A binder for this anti-sigma factor antagonist from Micromonosporaceae had to meet a chemically mixed surface, where acidic loop residues lay beside a phenylalanine and the aliphatic side chains of a helix. Nonpolar groups gain from burial, whereas carboxylates give up their water only at a cost. A script made substitutions in a nanobody (VHH), each on the best design so far, here called the template. All structures and effects described below were computed rather than measured.

Target sequence: MSVTEPSYQIAREAGHVRLSGEFDINARDDLRDAMVRAVQHDGQGRVVIDLDGTDFIDSEALGALIDGLTAGRAAGVAMSIVNAHGLVHRVLDVSGVLALFDPVEG

Starting nanobody: QWQLVESGGGLVQAGGSLRLSCTASGFTFSNYLNGWYRQTAGNEREWVAFINTGGNTIYADSVKGRFTISRDNAKNTVYLQMNSLKPEDTAVYYCATLPPGYGYPISWGQGTPVTVSS

Folding the sequences together gives this model.
């Protein structure tokens, strides 16, 4: 009975962007927009992308992550990824995308 | 009881093709992420291809353009079409199912051997 329910959710609060579910072409634009808005409105010099609830990520969603990182760099806002695991962590790692993001702290 | 049954492995010459199948019973396959891993002797199991609940796919770089994953929801079956096979594709191929949530991987297939001769 959840035929119309989205396969992903994005929750944004105080520089924290939490991704849940499956991220593909259907989520691409929403993900990019959420990251850009976090940079513009919630960024106190750092935005955290939390993948604890993320089950799937493909090349379209990777592109959105890169777009958001680019926006953060243009605005002087650091962007970090936390809590990637399982298949998602492997995809981010082997694509080289994980290494592009800023460390959580120094 | 839920089960994953792989089939379609075998011996094939380099440049050839094989189609692997994985049929699920005891649960609805389309509610999960489904895919394939492979393992060569002395190495850890590596992911090959996955298809999500909405039908979107990802591939390891080593197989992109040569392998195609697909799913037939009516048959509760996932396929891996393997074209342009190379000797380095020789491995035991495992069907895997990942439940939704925090991405807990489960793989209950017994594996199907694929040998690609040079």
């Amino acid at each position: 009975m959840s035929v119309t329910e989205p396969s992903y959710q994005i929750a944004r609060e105080a520089g924290h962007v939490r991704l849940s579910g499956e991220f593909d072409i259907n989520a691409r634009d929403d993900l990019r927009d959420a990251m850009v808005r976090a940079v513009q409105h919630d960024g106190q010099g750092r935005v955290v992308i939390d993948l604890d609830g993320t089950d799937f990520i493909d090349s379209e969603a990777l592109g959105a992550l890169i777009d958001g990182l680019t926006a953060g760099r243009a605005a002087g806002v650091a962007m970090s990824i936390v809590n990637a695991h399982g298949l998602v962590h492997r995809v981010l790692d082997v694509s080289g995308v994980l290494a592009l993001f800023d460390p959580v702290e120094g | 009881q839920w089960q994953l049954v792989e089939s379609g492995g075998g011996l094939v010459q380099a440049g050839g093709s094989l189609r692997l199948s994985c049929t699920a019973s005891g649960f609805t396959f389309s509610n999960y992420l489904n895919g394939w891993y492979r393992q060569t002797a002395g190495n850890e199991r590596e992911w090959v291809a996955f298809i999500n609940t909405g039908g979107n796919t990802i591939y390891a770089d080593s197989v992109k353009g040569r392998f195609t994953i697909s799913r037939d929801n009516a048959k509760n079956t996932v396929y891996l079409q393997m074209n342009s096979l190379k000797p380095e594709d020789t491995a035991v191929y495992y069907c895997a199912t990942l439940p939704p949530g925090y991405g807990y991987p489960i793989s209950w297939g017994q594996g199907t051997p694929v040998t690609v001769s040079s």

Residues were numbered sequentially along each chain, not by an antibody scheme, and belong to the binder unless assigned to the target. In the starting model, Asn52, Thr53 and Asn56 of the CDR2 loop faced target Glu22 and Asp24. Trp47, Phe50, Ile58 and Leu98 gathered around target Leu87, while the CDR3 loop reached target Asp55 and His85.

## Design 1: p.Phe50Ile

With p.Phe50Ile engineered into CDR2, the target was predicted to find the nanobody a tighter partner. Phe50 had rested against target Leu87; isoleucine kept that contact and also reached target Phe56, while framework residues Glu46 and Trp47 gained contact with target Arg90. The smaller, branched side chain probably let the nonpolar surfaces fit more closely. This design became the template.

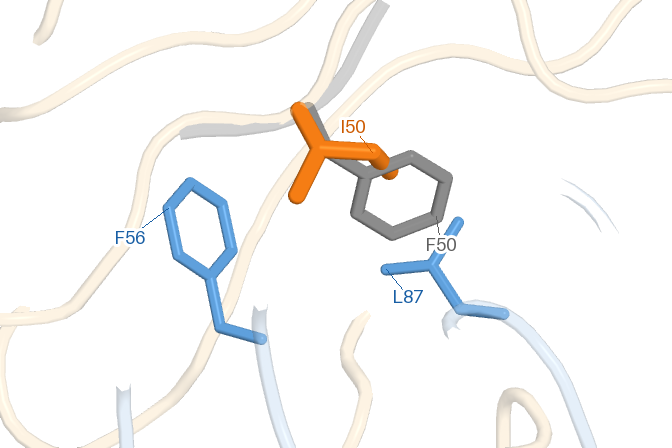
The p.Phe50Ile substitution, with the old side chain in gray, the new one in orange, and target Phe56 and Leu87 in blue. Here and below, any dashes link polar atoms that lie close in one sampled model; the text goes by what most predictions agree on, which may be fewer bonds.

## Design 2: p.Gly54Glu

The p.Gly54Glu variant, modelled with the target, was seemingly a much weaker binder. Gly54 in CDR2 had only grazed target Glu22, and the variant could not be placed reliably. A new carboxylate beside target Glu22 and Asp24 may have been repelled, or the loop may have needed glycine's flexibility. The template was retained.

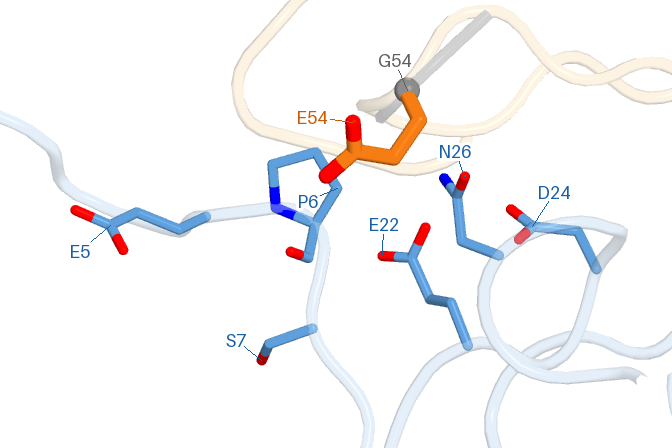
The p.Gly54Glu variant laid onto the template's pose, with target Glu5, Pro6, Ser7, Glu22, Asp24 and Asn26.

## Design 3: p.Leu33His

In the model, p.Leu33His appeared to leave the nanobody far worse at binding. Leu33 in CDR1 had lain against target Asp55 and Phe56. Histidine hydrogen-bonded to that aspartate and met target Glu22, but left the phenylalanine. The pose shifted, and Thr53 lost its backbone hydrogen bond to target Glu22. The new polar contact apparently could not repay these losses, and leucine was kept.

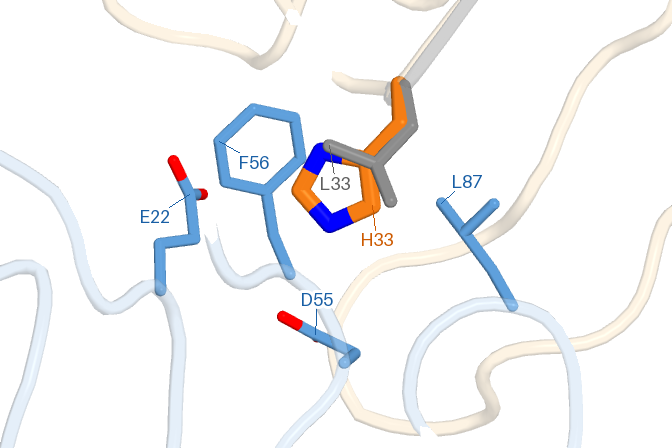
The p.Leu33His substitution beside target Glu22, Asp55, Phe56 and Leu87.

## Design 4: p.Leu98Met

Introducing p.Leu98Met gave the target an essentially unchanged partner in the prediction. Leu98 in CDR3 had sat against target Leu87, which methionine only brushed, and Glu46 lost contact with target Arg90. A flexible nonpolar chain of similar size seemed tolerable, but it was not carried forward.

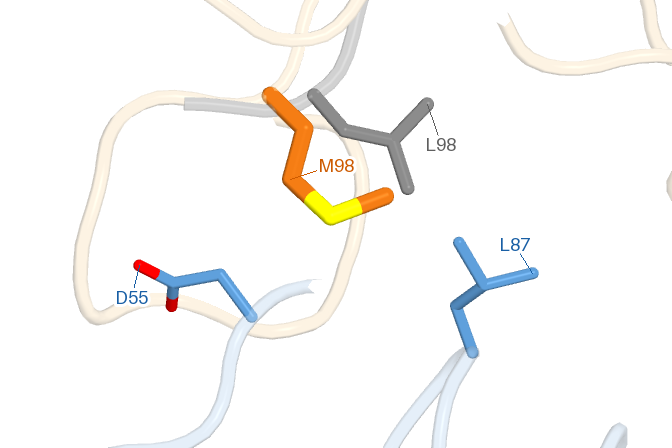
The p.Leu98Met substitution with target Asp55 and Leu87.

## Design 5: p.Tyr102Phe

Modelled in the complex, the p.Tyr102Phe variant seemed a far weaker binder and was set aside. In the template, Tyr102 of CDR3 made only glancing contact with target Asp55 and His85, yet removing its hydroxyl left no dependable pose. These contacts did not explain so large an effect.

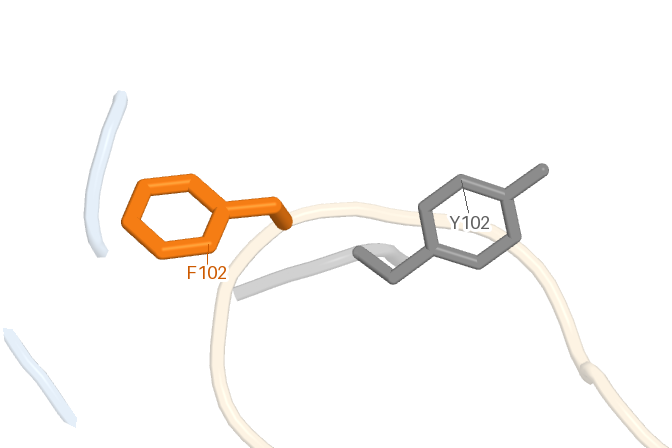
The p.Tyr102Phe variant laid onto the template's pose, with no target residue near enough to draw.

## Design 6: p.Thr57Ala

In the model, p.Thr57Ala appeared to make binding neither better nor worse. Thr57 in CDR2 had skimmed target Phe56 and Asp58, and alanine skimmed only the former. Trp47 also lost contact with target Arg90. The threonine side chain probably contributed little, and the template stayed as it was.

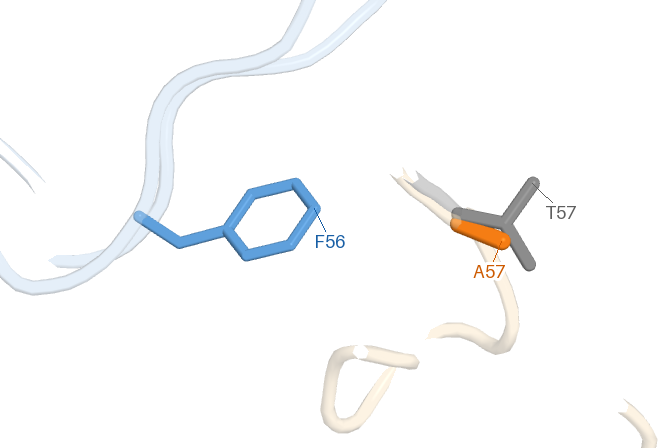
The p.Thr57Ala substitution near target Phe56.

## Design 7: p.Tyr102Leu

With p.Tyr102Leu in place, the target was expected to find much the same partner. Leucine kept tyrosine's marginal contact with target His85, though not with target Asp55. Neither the hydroxyl nor the ring therefore seemed essential, which left the phenylalanine result unexplained. Tyrosine remained in the template.

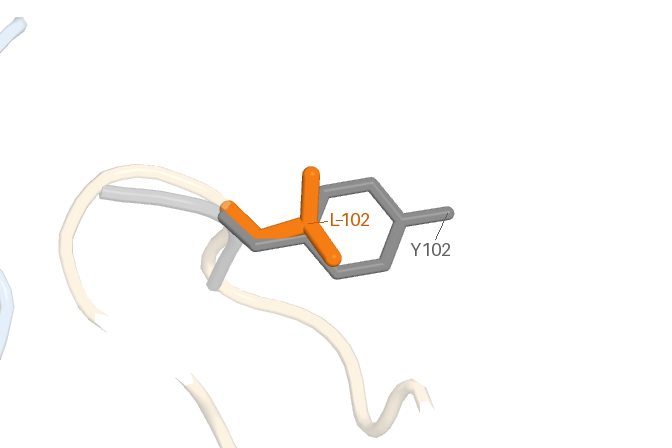
The p.Tyr102Leu substitution, with no target residue close enough to be shown.

## Design 8: p.Asn56Met

The modelled p.Asn56Met variant was seemingly a much weaker binder and was discarded. Asn56 in CDR2 had lain against target Asp24, whereas methionine met target Val94 in a different pose. Exchanging a short amide for a longer, nonpolar chain plausibly deprived the carboxylate of a suitable neighbour.

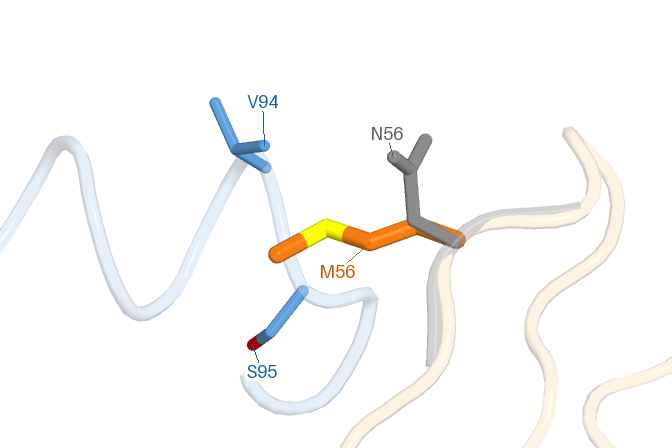
The p.Asn56Met substitution near target Val94 and Ser95, with the earlier binder laid onto the new pose.

## Design 9: p.Asn31Thr

By computation, p.Asn31Thr left the nanobody about as good at binding as before. Neither asparagine nor threonine at this CDR1 position made a persistent contact with the target, which probably accounted for the indifference. The substitution was not adopted.

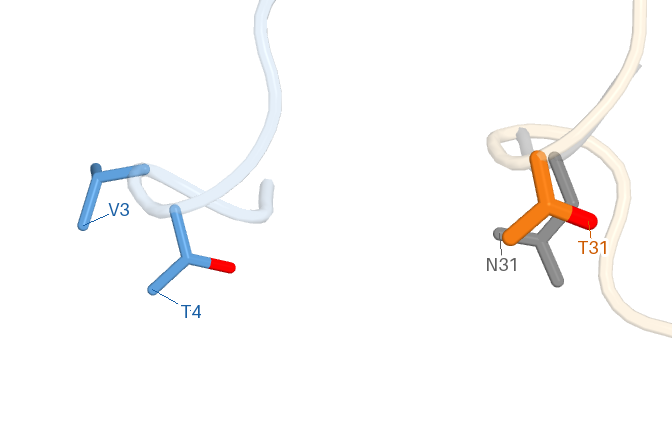
The p.Asn31Thr substitution, shown with target Val3 and Thr4.

## Design 10: p.Asn52Gly

Once p.Asn52Gly was introduced, the target was predicted to find a far looser partner. Asn52 in CDR2 had hydrogen-bonded to target Glu22 and Asp24 while leaning on target Phe56. With glycine, no trustworthy pose emerged, suggesting that the amide bridging these carboxylates anchored the loop. Asparagine was kept.

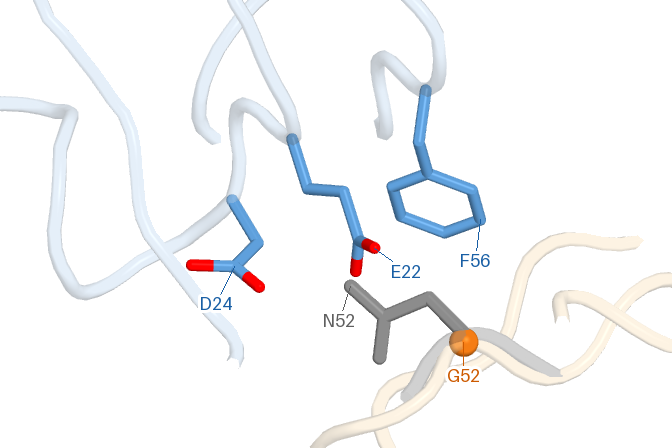
The p.Asn52Gly variant laid onto the template's pose, with target Glu22, Asp24 and Phe56.

## Design 11: p.Gly103Pro

The p.Gly103Pro variant, modelled with the target, was seemingly a stronger binder. Gly103 in CDR3 had formed a main-chain hydrogen bond with the backbone of target Leu87. Proline preserved it and added contact with target Asp55 and His85, while Tyr104 settled against the same histidine. The ring probably supplied packing surface and held the loop in a suitable shape. This design, also carrying p.Phe50Ile, became the template.

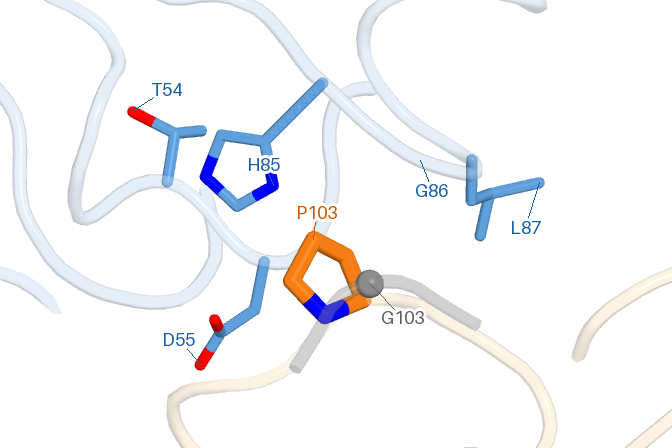
The p.Gly103Pro substitution among target Thr54, Asp55, His85, Gly86 and Leu87.

## Design 12: p.Asn52Ser

In the model, p.Asn52Ser appeared to leave the nanobody much worse at binding. Asparagine had again linked target Glu22 and Asp24, whereas the serine variant had no well-defined placement. Serine can donate a hydrogen bond, but was presumably too short to span these acids. The template was unchanged.

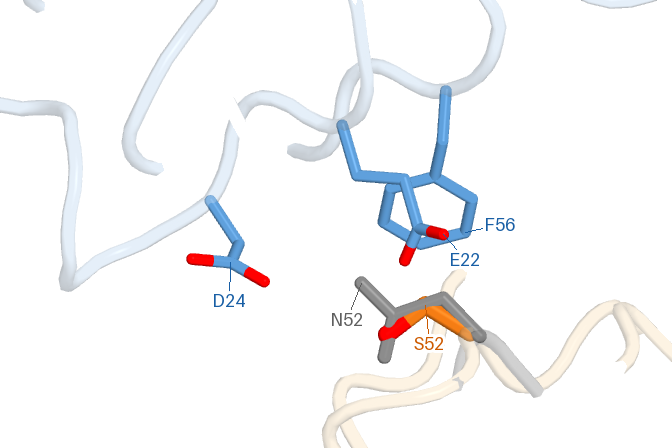
The p.Asn52Ser variant superposed on the template's pose, with target Glu22, Asp24 and Phe56.

## Design 13: p.Pro103Val

Engineering in p.Pro103Val gave the target a much looser predicted partner. Valine only grazed target His85, Gly86 and Leu87, without proline's packing or backbone hydrogen bond. Glu46, Leu98 and Tyr104 lost their packing against target Arg90, Leu87 and His85, respectively, although Leu33 gained target Asp55. Similar nonpolar bulk apparently could not replace the ring's constraint, and proline stayed.

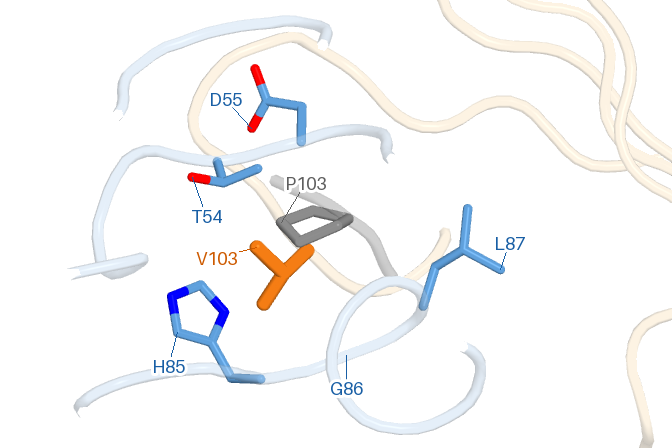
The p.Pro103Val substitution with target Thr54, Asp55, His85, Gly86 and Leu87.

## Design 14: p.Ile50Phe

The p.Ile50Phe reversion seemed a far weaker binder when modelled. Phenylalanine retained target Leu87 but not target Phe56. Glu46 parted from target Arg90 and Pro103 from target Asp55, and Tyr104 lost its hydrogen bond to the backbone of target Gly86. The fit at position 50 thus appeared to influence how CDR3 was seated, and isoleucine was retained.

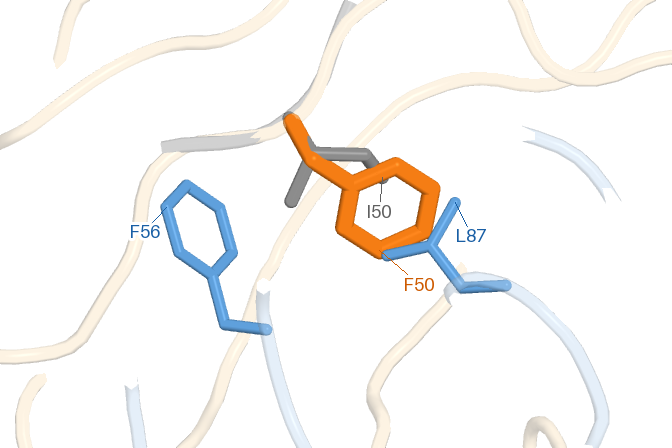
The p.Ile50Phe substitution beside target Phe56 and Leu87.

## Design 15: p.Leu98Tyr

In the model, p.Leu98Tyr appeared to make binding far worse. Tyrosine still met target Leu87, and Leu33 gained contact with target Asp55. However, Pro103 lost that aspartate, and Tyr104 no longer bonded to the backbone of target Gly86. Since methionine had been tolerated, the bulky, rigid ring may have displaced the loop. Leucine was kept.

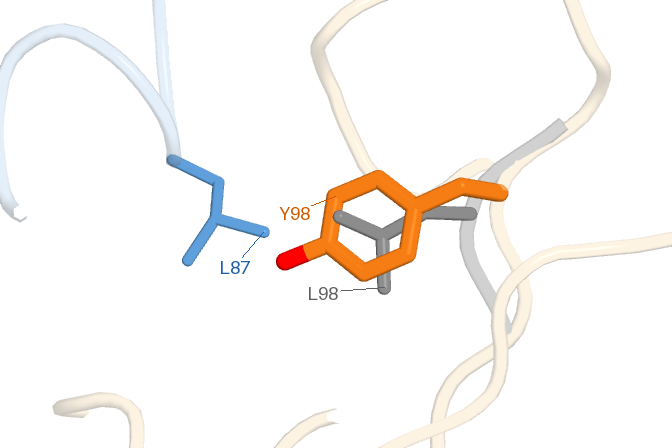
The p.Leu98Tyr substitution next to target Leu87.

## Design 16: p.Pro103Arg

With p.Pro103Arg, the target was expected to find a far looser partner. Proline had fitted against target Asp55 and His85, but the arginine variant could not be positioned with any certainty and was dropped. Any attraction to the nearby acid was probably outweighed by added bulk and lost loop restraint.

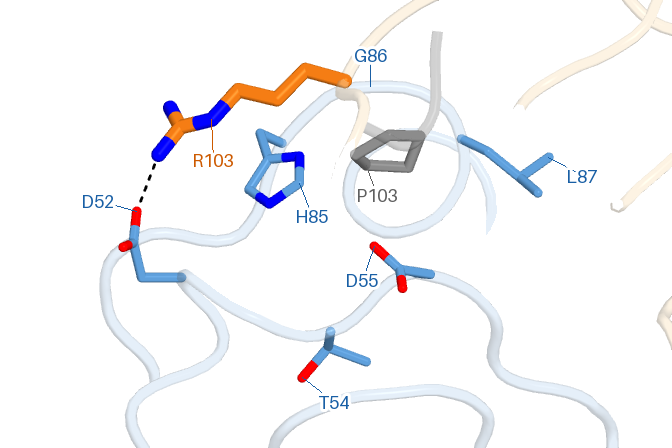
The p.Pro103Arg substitution with target Asp52, Thr54, Asp55, His85, Gly86 and Leu87.

## Design 17: p.Thr53His

Modelled with the target, the p.Thr53His variant was seemingly a much weaker binder. Thr53 in CDR2 had hydrogen-bonded to target Glu22 through both backbone and side chain. Histidine yielded no reliable pose, perhaps because its larger ring could not reproduce that close arrangement. Threonine remained.

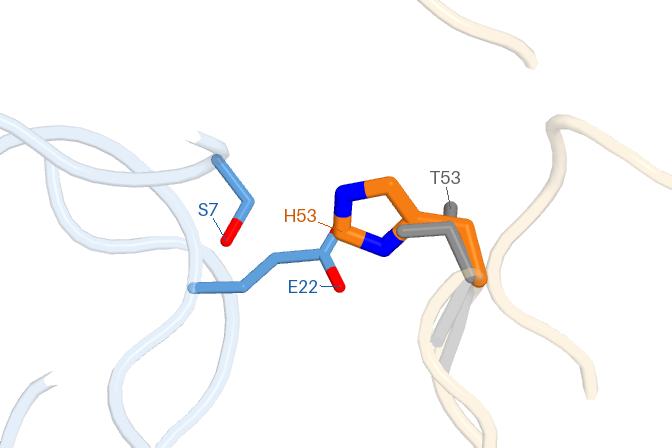
The p.Thr53His variant laid onto the template's pose, with target Ser7 and Glu22.

## Design 18: p.Tyr104Ser

In the model, p.Tyr104Ser appeared to leave the nanobody worse at binding. Tyr104 in CDR3 had covered target His85 and Gly86, hydrogen-bonding to the histidine and the glycine backbone. Serine made no lasting contact, and Pro103 lost both target Asp55 and its backbone bond with target Leu87. Glu46 also left target Arg90. Tyrosine's reach seemed to help brace the loop, and it was retained.

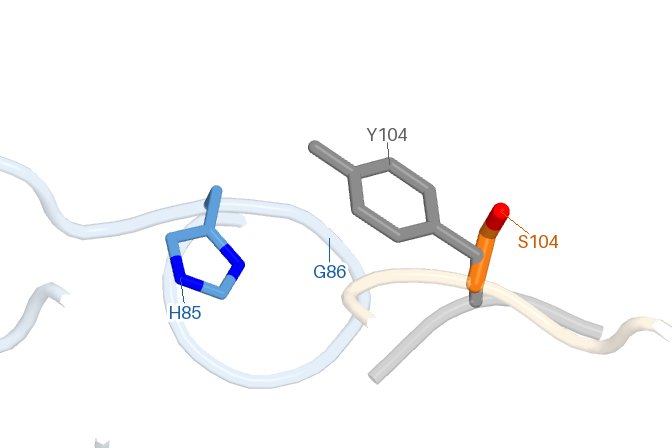
The p.Tyr104Ser substitution with target His85 and Gly86.

## Design 19: p.Gly101Lys

With p.Gly101Lys engineered into CDR3, the target was predicted to find a much looser partner. The backbone of Gly101 had hydrogen-bonded to target Asp55, whereas the lysine variant adopted no convincing pose despite its complementary charge. The loop may have required glycine's small size or backbone angles. The substitution was not kept.

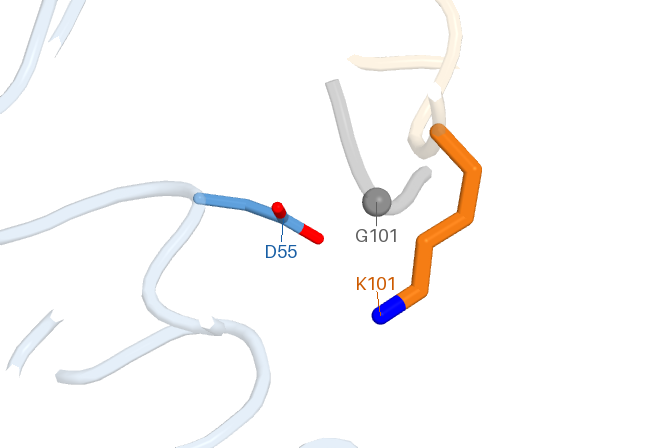
The p.Gly101Lys variant superposed on the template's pose, with target Asp55.

## The resulting interface

The best design overall was design 11, p.Phe50Ile/p.Gly103Pro. It was predicted to bind far better than the starting nanobody, and its interface was modelled with confidence.

Final sequence: QWQLVESGGGLVQAGGSLRLSCTASGFTFSNYLNGWYRQTAGNEREWVAIINTGGNTIYADSVKGRFTISRDNAKNTVYLQMNSLKPEDTAVYYCATLPPGYPYPISWGQGTPVTVSS

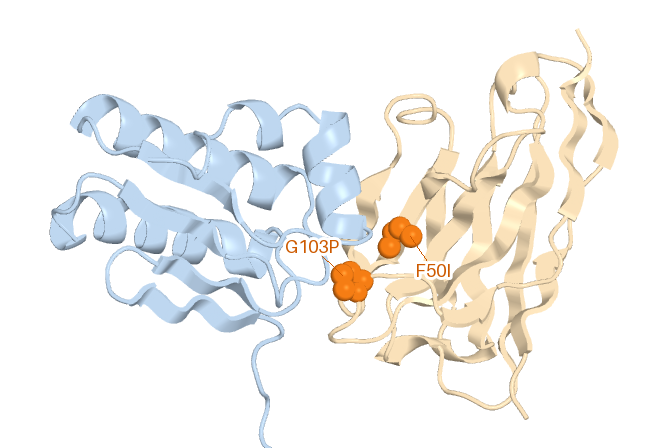
The whole final complex, with the target in pale blue, the binder in pale orange and the p.Phe50Ile/p.Gly103Pro side chains as orange spheres.

The predictions favored a closely fitted nonpolar centre over target Phe56, Leu87 and Val91, formed by Leu33, Trp47, Ile50, Ile58 and Leu98. Aliphatic side chains were preferred to the aromatic rings tried at positions 33, 50 and 98. At the edge, Glu46 formed a salt bridge with target Arg90, although its contribution was never tested directly.

Against target Glu22 and Asp24, the models favored compact, neutral hydrogen-bond donors: amides at positions 52 and 56 and threonine at 53, with glycine at 54. Against target Asp55 and the stretch from His85 to Leu87, they favored a precisely shaped CDR3, with glycine at 101, proline at 103 and tyrosine at 104.

Positions 31 and 57 tolerated the small replacements tried, while position 102 accepted leucine but, for no evident reason, not phenylalanine. The predictions argued against shortening Asn52 or Tyr104, enlarging Thr53 or Asn56, replacing Pro103, or putting charged side chains in place of Gly54 and Gly101. Even beside the target's acids, they favored the existing shape and hydrogen-bond geometry over the positive charges tried.